Shaping a minibinder for a tail assembly chaperone

How do you cover a greasy patch when charges of both signs surround it? That is the problem posed by our target, a tail assembly chaperone from Microbacteriaceae. Its mostly helical site offers leucines, methionines, a tyrosine and a tryptophan, with arginines and acidic residues close by. A binder has to bury the nonpolar surface while leaving those charges with either water or a partner.

Here is the target, possibly one domain of the full protein: MVYEVPASKASVDQNVFTFKIPGDRRTHKVPKLRFIKPSLMREMDAQANRIDRVYALLEHYVPGVVDKFESLDQLEALYENWAKESGVSVGESSASSES

And here is our starting minibinder, 67 residues long: GPNPNFSLTEQFIIRFIVDVFFFRFGESTDEKKIRKFLKKFEKDFSKEVLEESLKRYLKEVKELQKQ

Backbone model:
Amino acid sequence: MVYEVPASKASVDQNVFTFKIPGDRRTHKVPKLRFIKPSLMREMDAQANRIDRVYALLEHYVPGVVDKFESLDQLEALYENWAKESGVSVGESSASSES
Amino acid sequence: GPNPNFSLTEQFIIRFIVDVFFFRFGESTDEKKIRKFLKKFEKDFSKEVLEESLKRYLKEVKELQKQ
């Protein structure tokens, strides 16, 4: 008997963060942060440079997308909203009653 | 005792949130403003993750200012 690891839930719609960039008609999809590939999480932790981490993360899931950002404030907005949309249930406030 | 251990996922999220702080605040150490921003995430992330993110951000800002 061989145990079969279940299929990843990273592509399930509710586990995906979607965004559009001005000038690009395509809708881009990345996993919410809890569903990022584990080997990529490790790679990101090993990199010291913030911009290199951003490039590696985005290029993995959406090759070529980093070249479509015209300014750092757009990356700031993307990252802030990616974090906000990713924050469902892992640190859920129902556990915070322990105060 | 040592600081609480964080899972691989939590370590990644902490790193990501620290990067958000750098985007939003640059090298500011105005803890009041940063904590006000953190309130946006209190329903979504544990207090321990958010506090570690703030602590790490402030430490990294200090290290950058020594360069």

The structures and outcomes you will meet are all predictions, with no binding measurements behind them. The binder faces the target with two helices. A script picks the swaps, and each variant is built from, and compared with, the best design so far, which I call the incumbent.

We begin with Val20 to Ile and Phe23 to Asn on the binder's first helix, and Asp44 to Asn on its second. The variant comes out ahead in the prediction. Ile20 keeps the valine's contact with target Tyr79 and also reaches Glu80. Asn23 gives up the ring's packing against target Val54 and Tyr79 but hydrogen bonds to Arg50. Where Asp44 simply rests on target Gly87, Asn44 adds hydrogen bonds with Arg34, Lys84 and Val88. We cannot divide the credit, and all three swaps go forward.

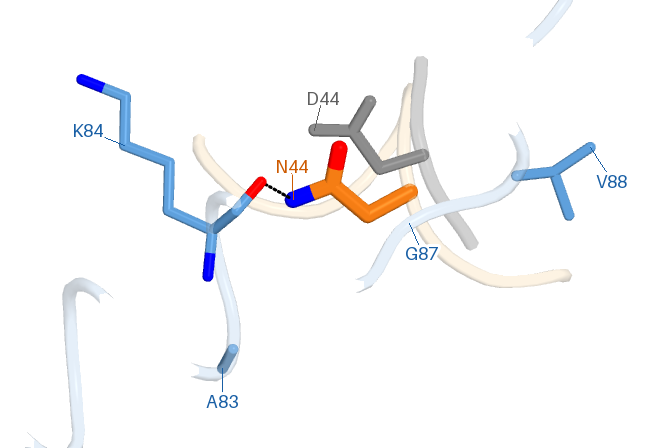
Binder Asp44 to Asn beside target Lys84, Gly87 and Val88, with the old side chain gray, the new one orange and target residues blue. Dashes in these pictures mark polar contacts in a single prediction; a bond that most other predictions lack is treated as absent in the text.

Next come Arg15 to Glu on the first helix and Phe37 to Arg on the second. Predicted affinity decreases sharply. On paper both look attractive, since Arg15 sits near the target's positive Arg53 and Phe37 lies against its negative Glu80. But the binder can no longer be placed reliably, so we have no new contacts to explain the loss.

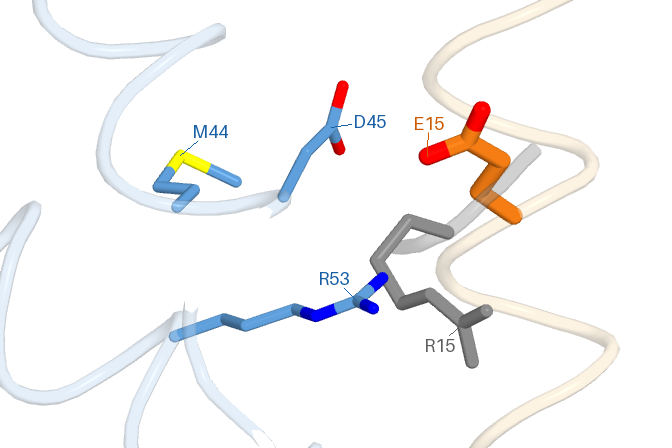
Binder Arg15 to Glu, near target Met44, Asp45 and Arg53.

Now take Phe12 to Ile and Phe16 to Tyr on the first helix, with Phe45 to Leu in a loop. The result is a large predicted loss, with no trustworthy docking. In the incumbent, Phe12 and Phe16 share target Leu33 and Leu57, Phe16 also meets Tyr79 and Trp82, and Phe45 covers Ala83. Shrinking two rings and adding a hydroxyl to the other plausibly spoils that nonpolar fit.

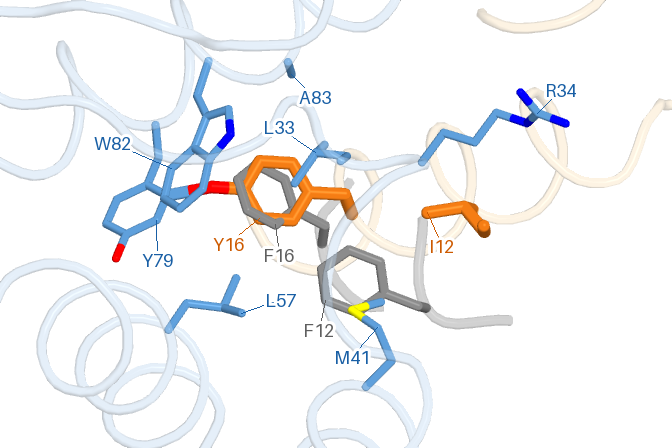
Binder Phe16 to Tyr and Phe12 to Ile, among target Leu33, Met41, Leu57, Tyr79 and Trp82.

What about Phe16 to Ile, Phe37 to His and Asn44 to Trp? Together they are predicted to be very harmful. The placement is uncertain, but a branched isoleucine may fill the space by target Trp82 poorly, and tryptophan is much bulkier than the asparagine beside target Lys84.

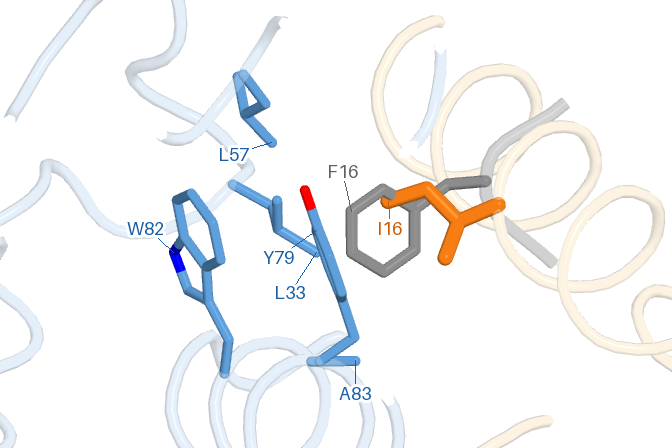
Binder Phe16 to Ile, with target Leu33, Leu57, Tyr79 and Trp82.

With Phe16 to Ala and Asn23 to Met, the modelled interaction gets much weaker. No dependable complex emerges. Alanine's methyl can hardly span the hydrophobic pocket around Phe16, and methionine is a poor substitute in Asn23's hydrogen bond to target Arg50. This variant alone cannot separate the two effects.

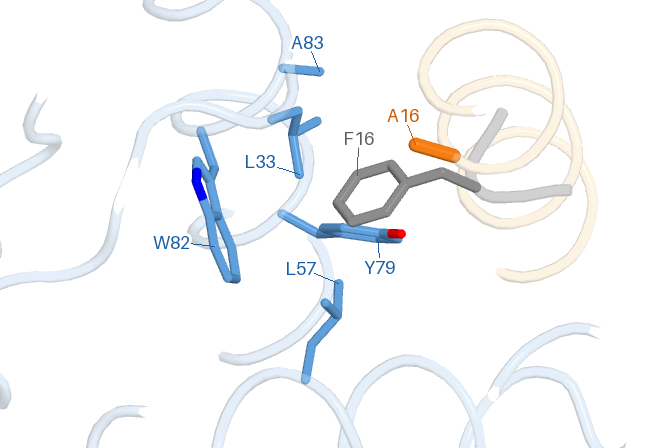
Binder Phe16 to Ala, surrounded by target Leu33, Leu57, Tyr79 and Trp82.

The next variant combines Asp19 to Glu, Ile20 to Val and Asn44 to Tyr, and comes out far behind in the prediction. On the first helix it lengthens the acid that pairs with target Arg53 and trims the side chain touching Glu80. On the second it replaces a small amide with a ring. Without a reliable structure, the cause stays open.

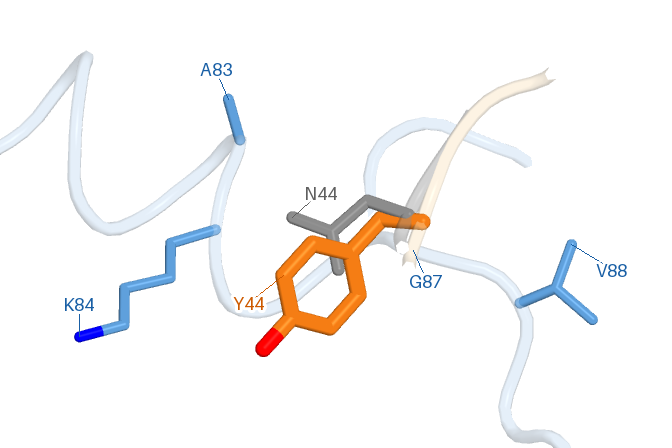
Binder Asn44 to Tyr, laid onto the incumbent's pose near target Lys84, Gly87 and Val88.

Then we have Thr9 to Val, Arg24 to Ile and Phe41 to Tyr. Predicted affinity decreases. In the incumbent, Thr9 touches target Arg34 and Met41, Arg24 pairs with Glu80, and Phe41, on the second helix, rests on Ala83 and Lys84. Isoleucine cannot make that salt bridge, which may matter, though the new geometry is too uncertain to tell.

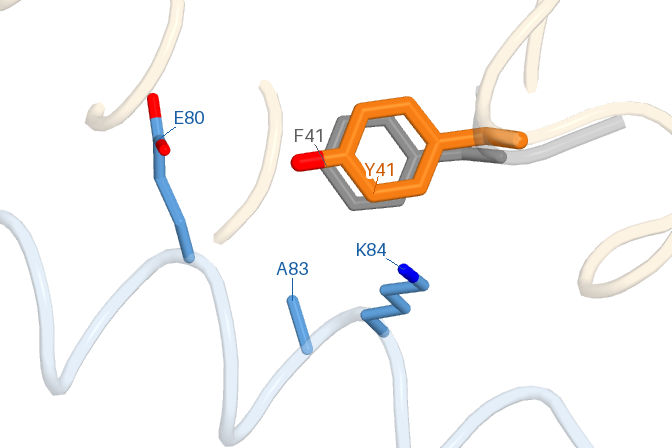
Binder Phe41 to Tyr, next to target Glu80, Ala83 and Lys84.

Phe16 to Met, Asp19 to Leu and Asn44 to Thr together give a predicted loss. The binder shifts. Met16 still touches target Leu33, Tyr79 and Trp82 but misses Leu57 and Ala83. Leu19 lies against target Arg50 and Val54 without the salt bridge to Arg53, and Thr44 loses the asparagine's hydrogen bonds. New packing elsewhere apparently fails to compensate, and our first variant remains the incumbent.

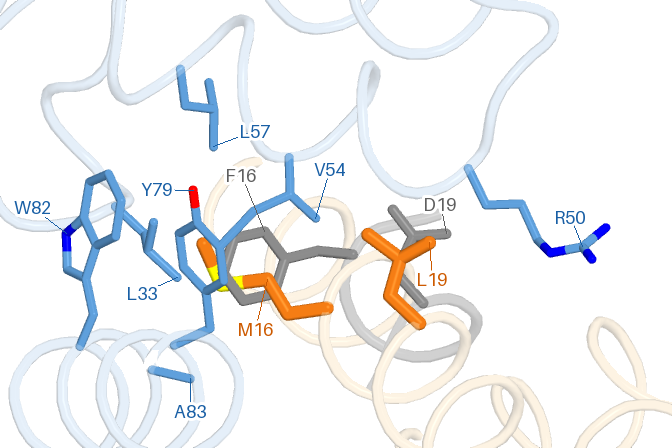
Binder Phe16 to Met and Asp19 to Leu, with target Leu33, Arg50, Val54, Tyr79 and Trp82.

Now consider Arg15 to Asn with Asn23 to Met. This pair is predicted to be helpful. Asn15 makes no lasting contact here, but the positive charge beside target Arg53 is gone. Met23 trades the hydrogen bond to target Arg50 for packing along Leu72, Leu75, Glu76 and Tyr79, while binder Asp19 picks up Arg50 in a salt bridge. Less repulsion and more burial could both contribute, and both swaps are kept. Looking back, Ala16 becomes the likelier culprit in its pairing with Met23.

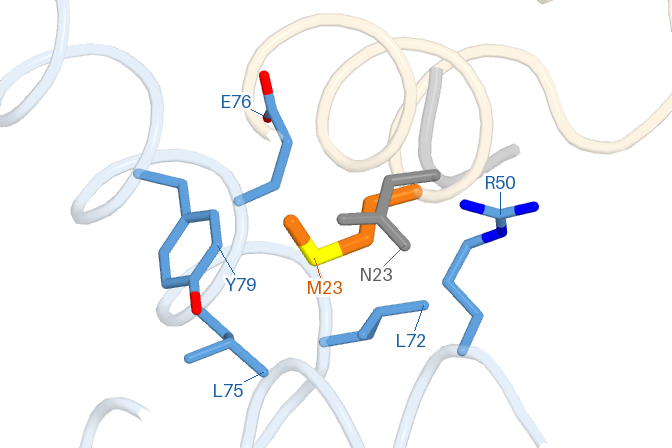
Binder Asn23 to Met, with target Arg50, Leu72, Leu75, Glu76 and Tyr79.

Around the end of the second helix, we try Phe41 to Asp, Asn44 to Glu and Phe45 to Met. The modelled interaction gets far weaker. The old residues cover the target from Glu80 to Gly87; none of the replacements holds a contact, and the binder moves. Two added carboxylates probably suit this surface badly, being costly to bury and near an acidic residue.

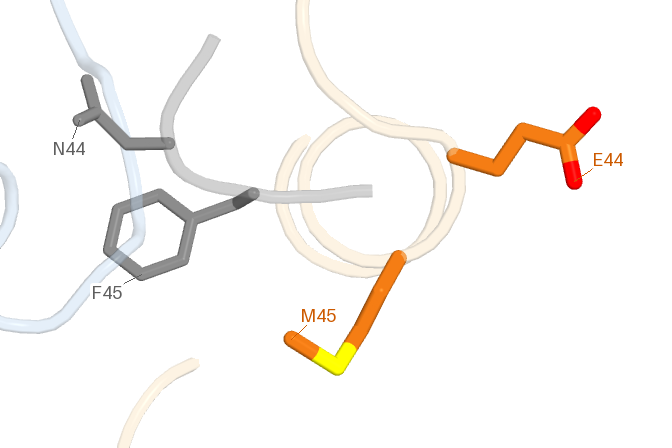
Binder Asn44 to Glu and Phe45 to Met, with the old binder laid onto the new pose and no target residue close enough to draw.

Phe16 to Gln, with Ser46 to Thr in the loop, brings a large predicted loss. Binder position 46 has no stable contact before or after, so suspicion falls on position 16. Glutamine hydrogen bonds to target Tyr79 but lets go of Leu57, Trp82 and Ala83. A hydrogen bond seems poor payment for a buried ring.

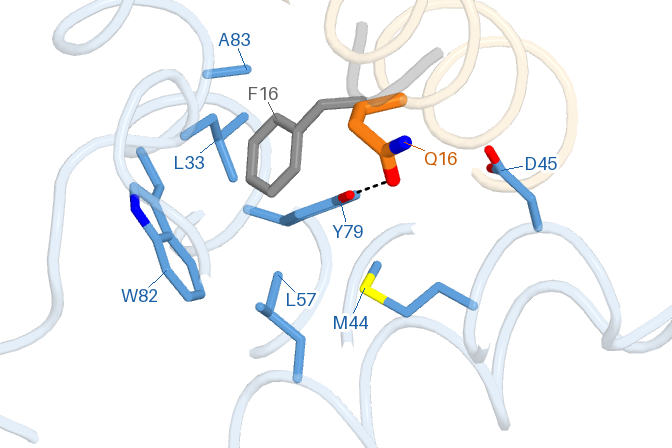
Binder Phe16 to Gln, among target Leu33, Leu57, Tyr79 and Trp82.

Next are Ile13 to Tyr on the first helix, and Lys40 to Arg and Asn44 to Ile on the second. Predicted affinity increases greatly. Tyr13 touches target Leu33 as the isoleucine does, and Arg40 preserves the salt bridge to target Glu80. Ile44 drops the hydrogen bond to the target backbone and settles against Ala83 and Lys84, whose carbon atoms offer a nonpolar surface. Farther away, binder Leu8 gains target Pro38 and Arg42. These modest changes do not fully explain so large a gain, and all three swaps enter the incumbent together.

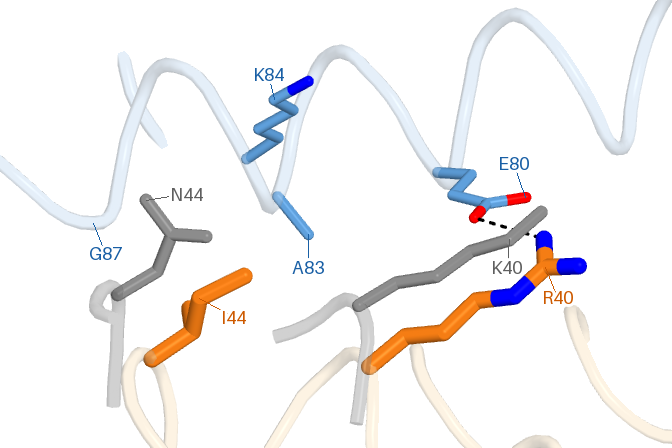
Binder Asn44 to Ile and Lys40 to Arg, facing target Glu80, Ala83 and Lys84.

From there, Phe16 to Ala, Lys33 to Ala and Ile44 to Asn come out far behind in the prediction. Binder position 33 has no lasting contact either way. Ala16 retains only target Tyr79, and although Asn44 recovers its hydrogen bond to the backbone of target Lys84, the binder shifts and its Leu8 loses hold. An underfilled pocket is a likely contributor.

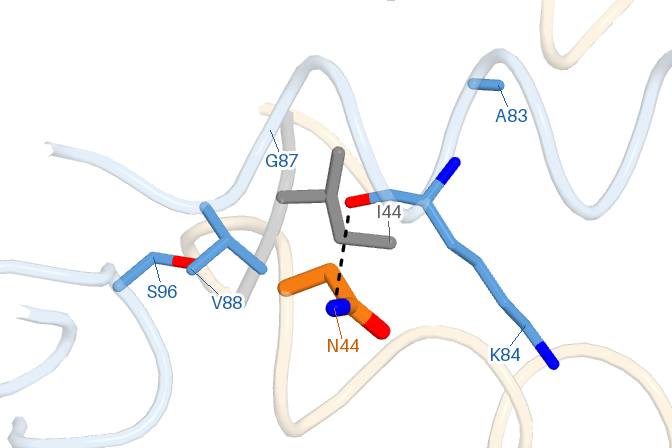
Binder Ile44 to Asn, near target Ala83, Lys84, Gly87 and Val88.

Suppose we restore two starting residues, with Asn15 to Arg and Ile44 to Asp. That is predicted to be very harmful. In this incumbent Asn15 hydrogen bonds to target Asp45. Arginine makes a salt bridge there, but again brings positive charge near target Arg53. Asp44 loses target Ala83, and binder Leu8 comes away from Pro38, Met41 and Arg42. Those costs appear to outweigh the new ion pair.

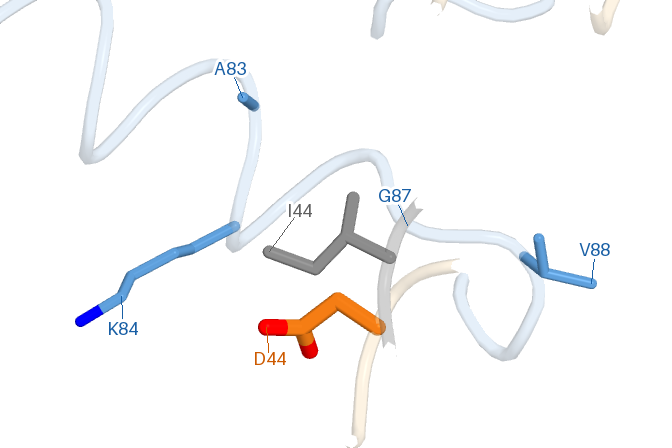
Binder Ile44 to Asp, beside target Ala83, Lys84 and Val88.

With Met23 to Arg and Ile44 to Met, predicted affinity decreases steeply. The complex is too uncertain to read. Arginine puts a charge where Met23 lies against target Leu75 and Tyr79, and a flexible methionine may fit Ala83 less snugly than isoleucine, but both ideas are conjecture.

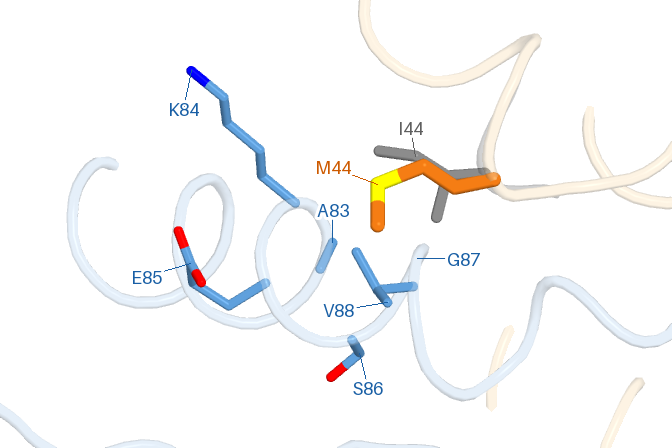
Binder Ile44 to Met, laid onto the incumbent's pose along target Ala83 through Val88.

Now take Phe12 to Val, Phe16 to Ala and Ile44 to Asn. The modelled interaction gets weaker. Val12 keeps target Leu33 and Met41 but loses Ile36, Met44 and Leu57. Ala16 reaches only target Tyr79, and Asn44 exchanges Ala83 for hydrogen bonds to the target backbone. Lost burial probably matters, though the contacts do not explain why this loss is smaller than with the earlier Ala16 variants.

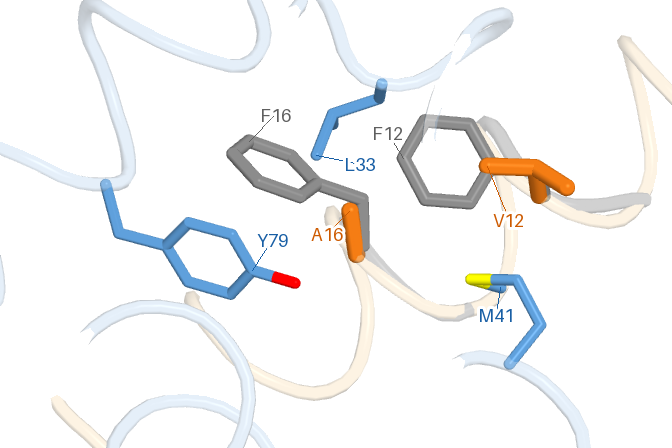
Binder Phe12 to Val and Phe16 to Ala, with the old binder laid onto the new pose near target Leu33, Met41 and Tyr79.

So the best design overall is the one that introduces Tyr13, Arg40 and Ile44, and it comes out far ahead of the start in the prediction, with a confidently modelled interface. Its net swaps are Ile13 to Tyr, Arg15 to Asn, Val20 to Ile, Phe23 to Met, Lys40 to Arg and Asp44 to Ile.

Here is its sequence: GPNPNFSLTEQFYINFIVDIFFMRFGESTDEKKIRKFLKRFEKIFSKEVLEESLKRYLKEVKELQKQ

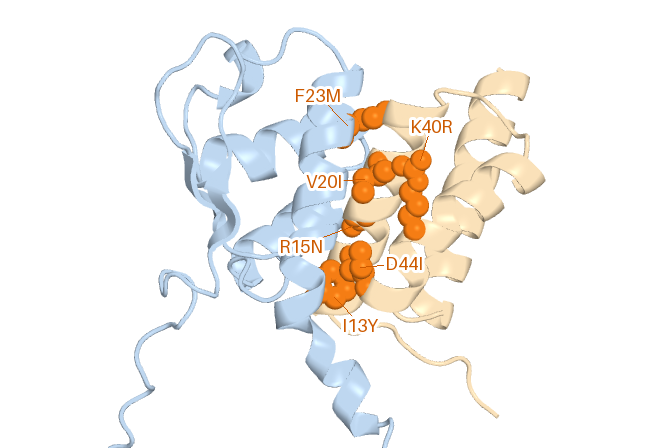
The whole final complex, with the target pale blue, the binder pale orange and side chains that differ from the start as orange spheres.

What, then, does this target want? Remembering that the swaps always come in groups, the predictions favor a nonpolar center on the binder's first helix: Phe12 and Phe16 over target Leu33 and Leu57, flanked by Leu8 at target Met41 and by Ile20 and Met23 at Tyr79. On the second helix and adjoining loop, they favor phenylalanines at 37, 41 and 45 and isoleucine at 44, covering the target around Glu80 and Ala83.

At the charged rim, the favored design pairs binder Asp19 with target Arg53, Arg24 with Glu76 and Arg40 with Glu80, and holds a neutral asparagine at 15 between target Asp45 and Arg53. The predictions argue against charge at binder positions 15 and 23 and acids at 41 and 44. Most consistently, they argue against replacing Phe16, since every variant that gives up that side chain comes out behind.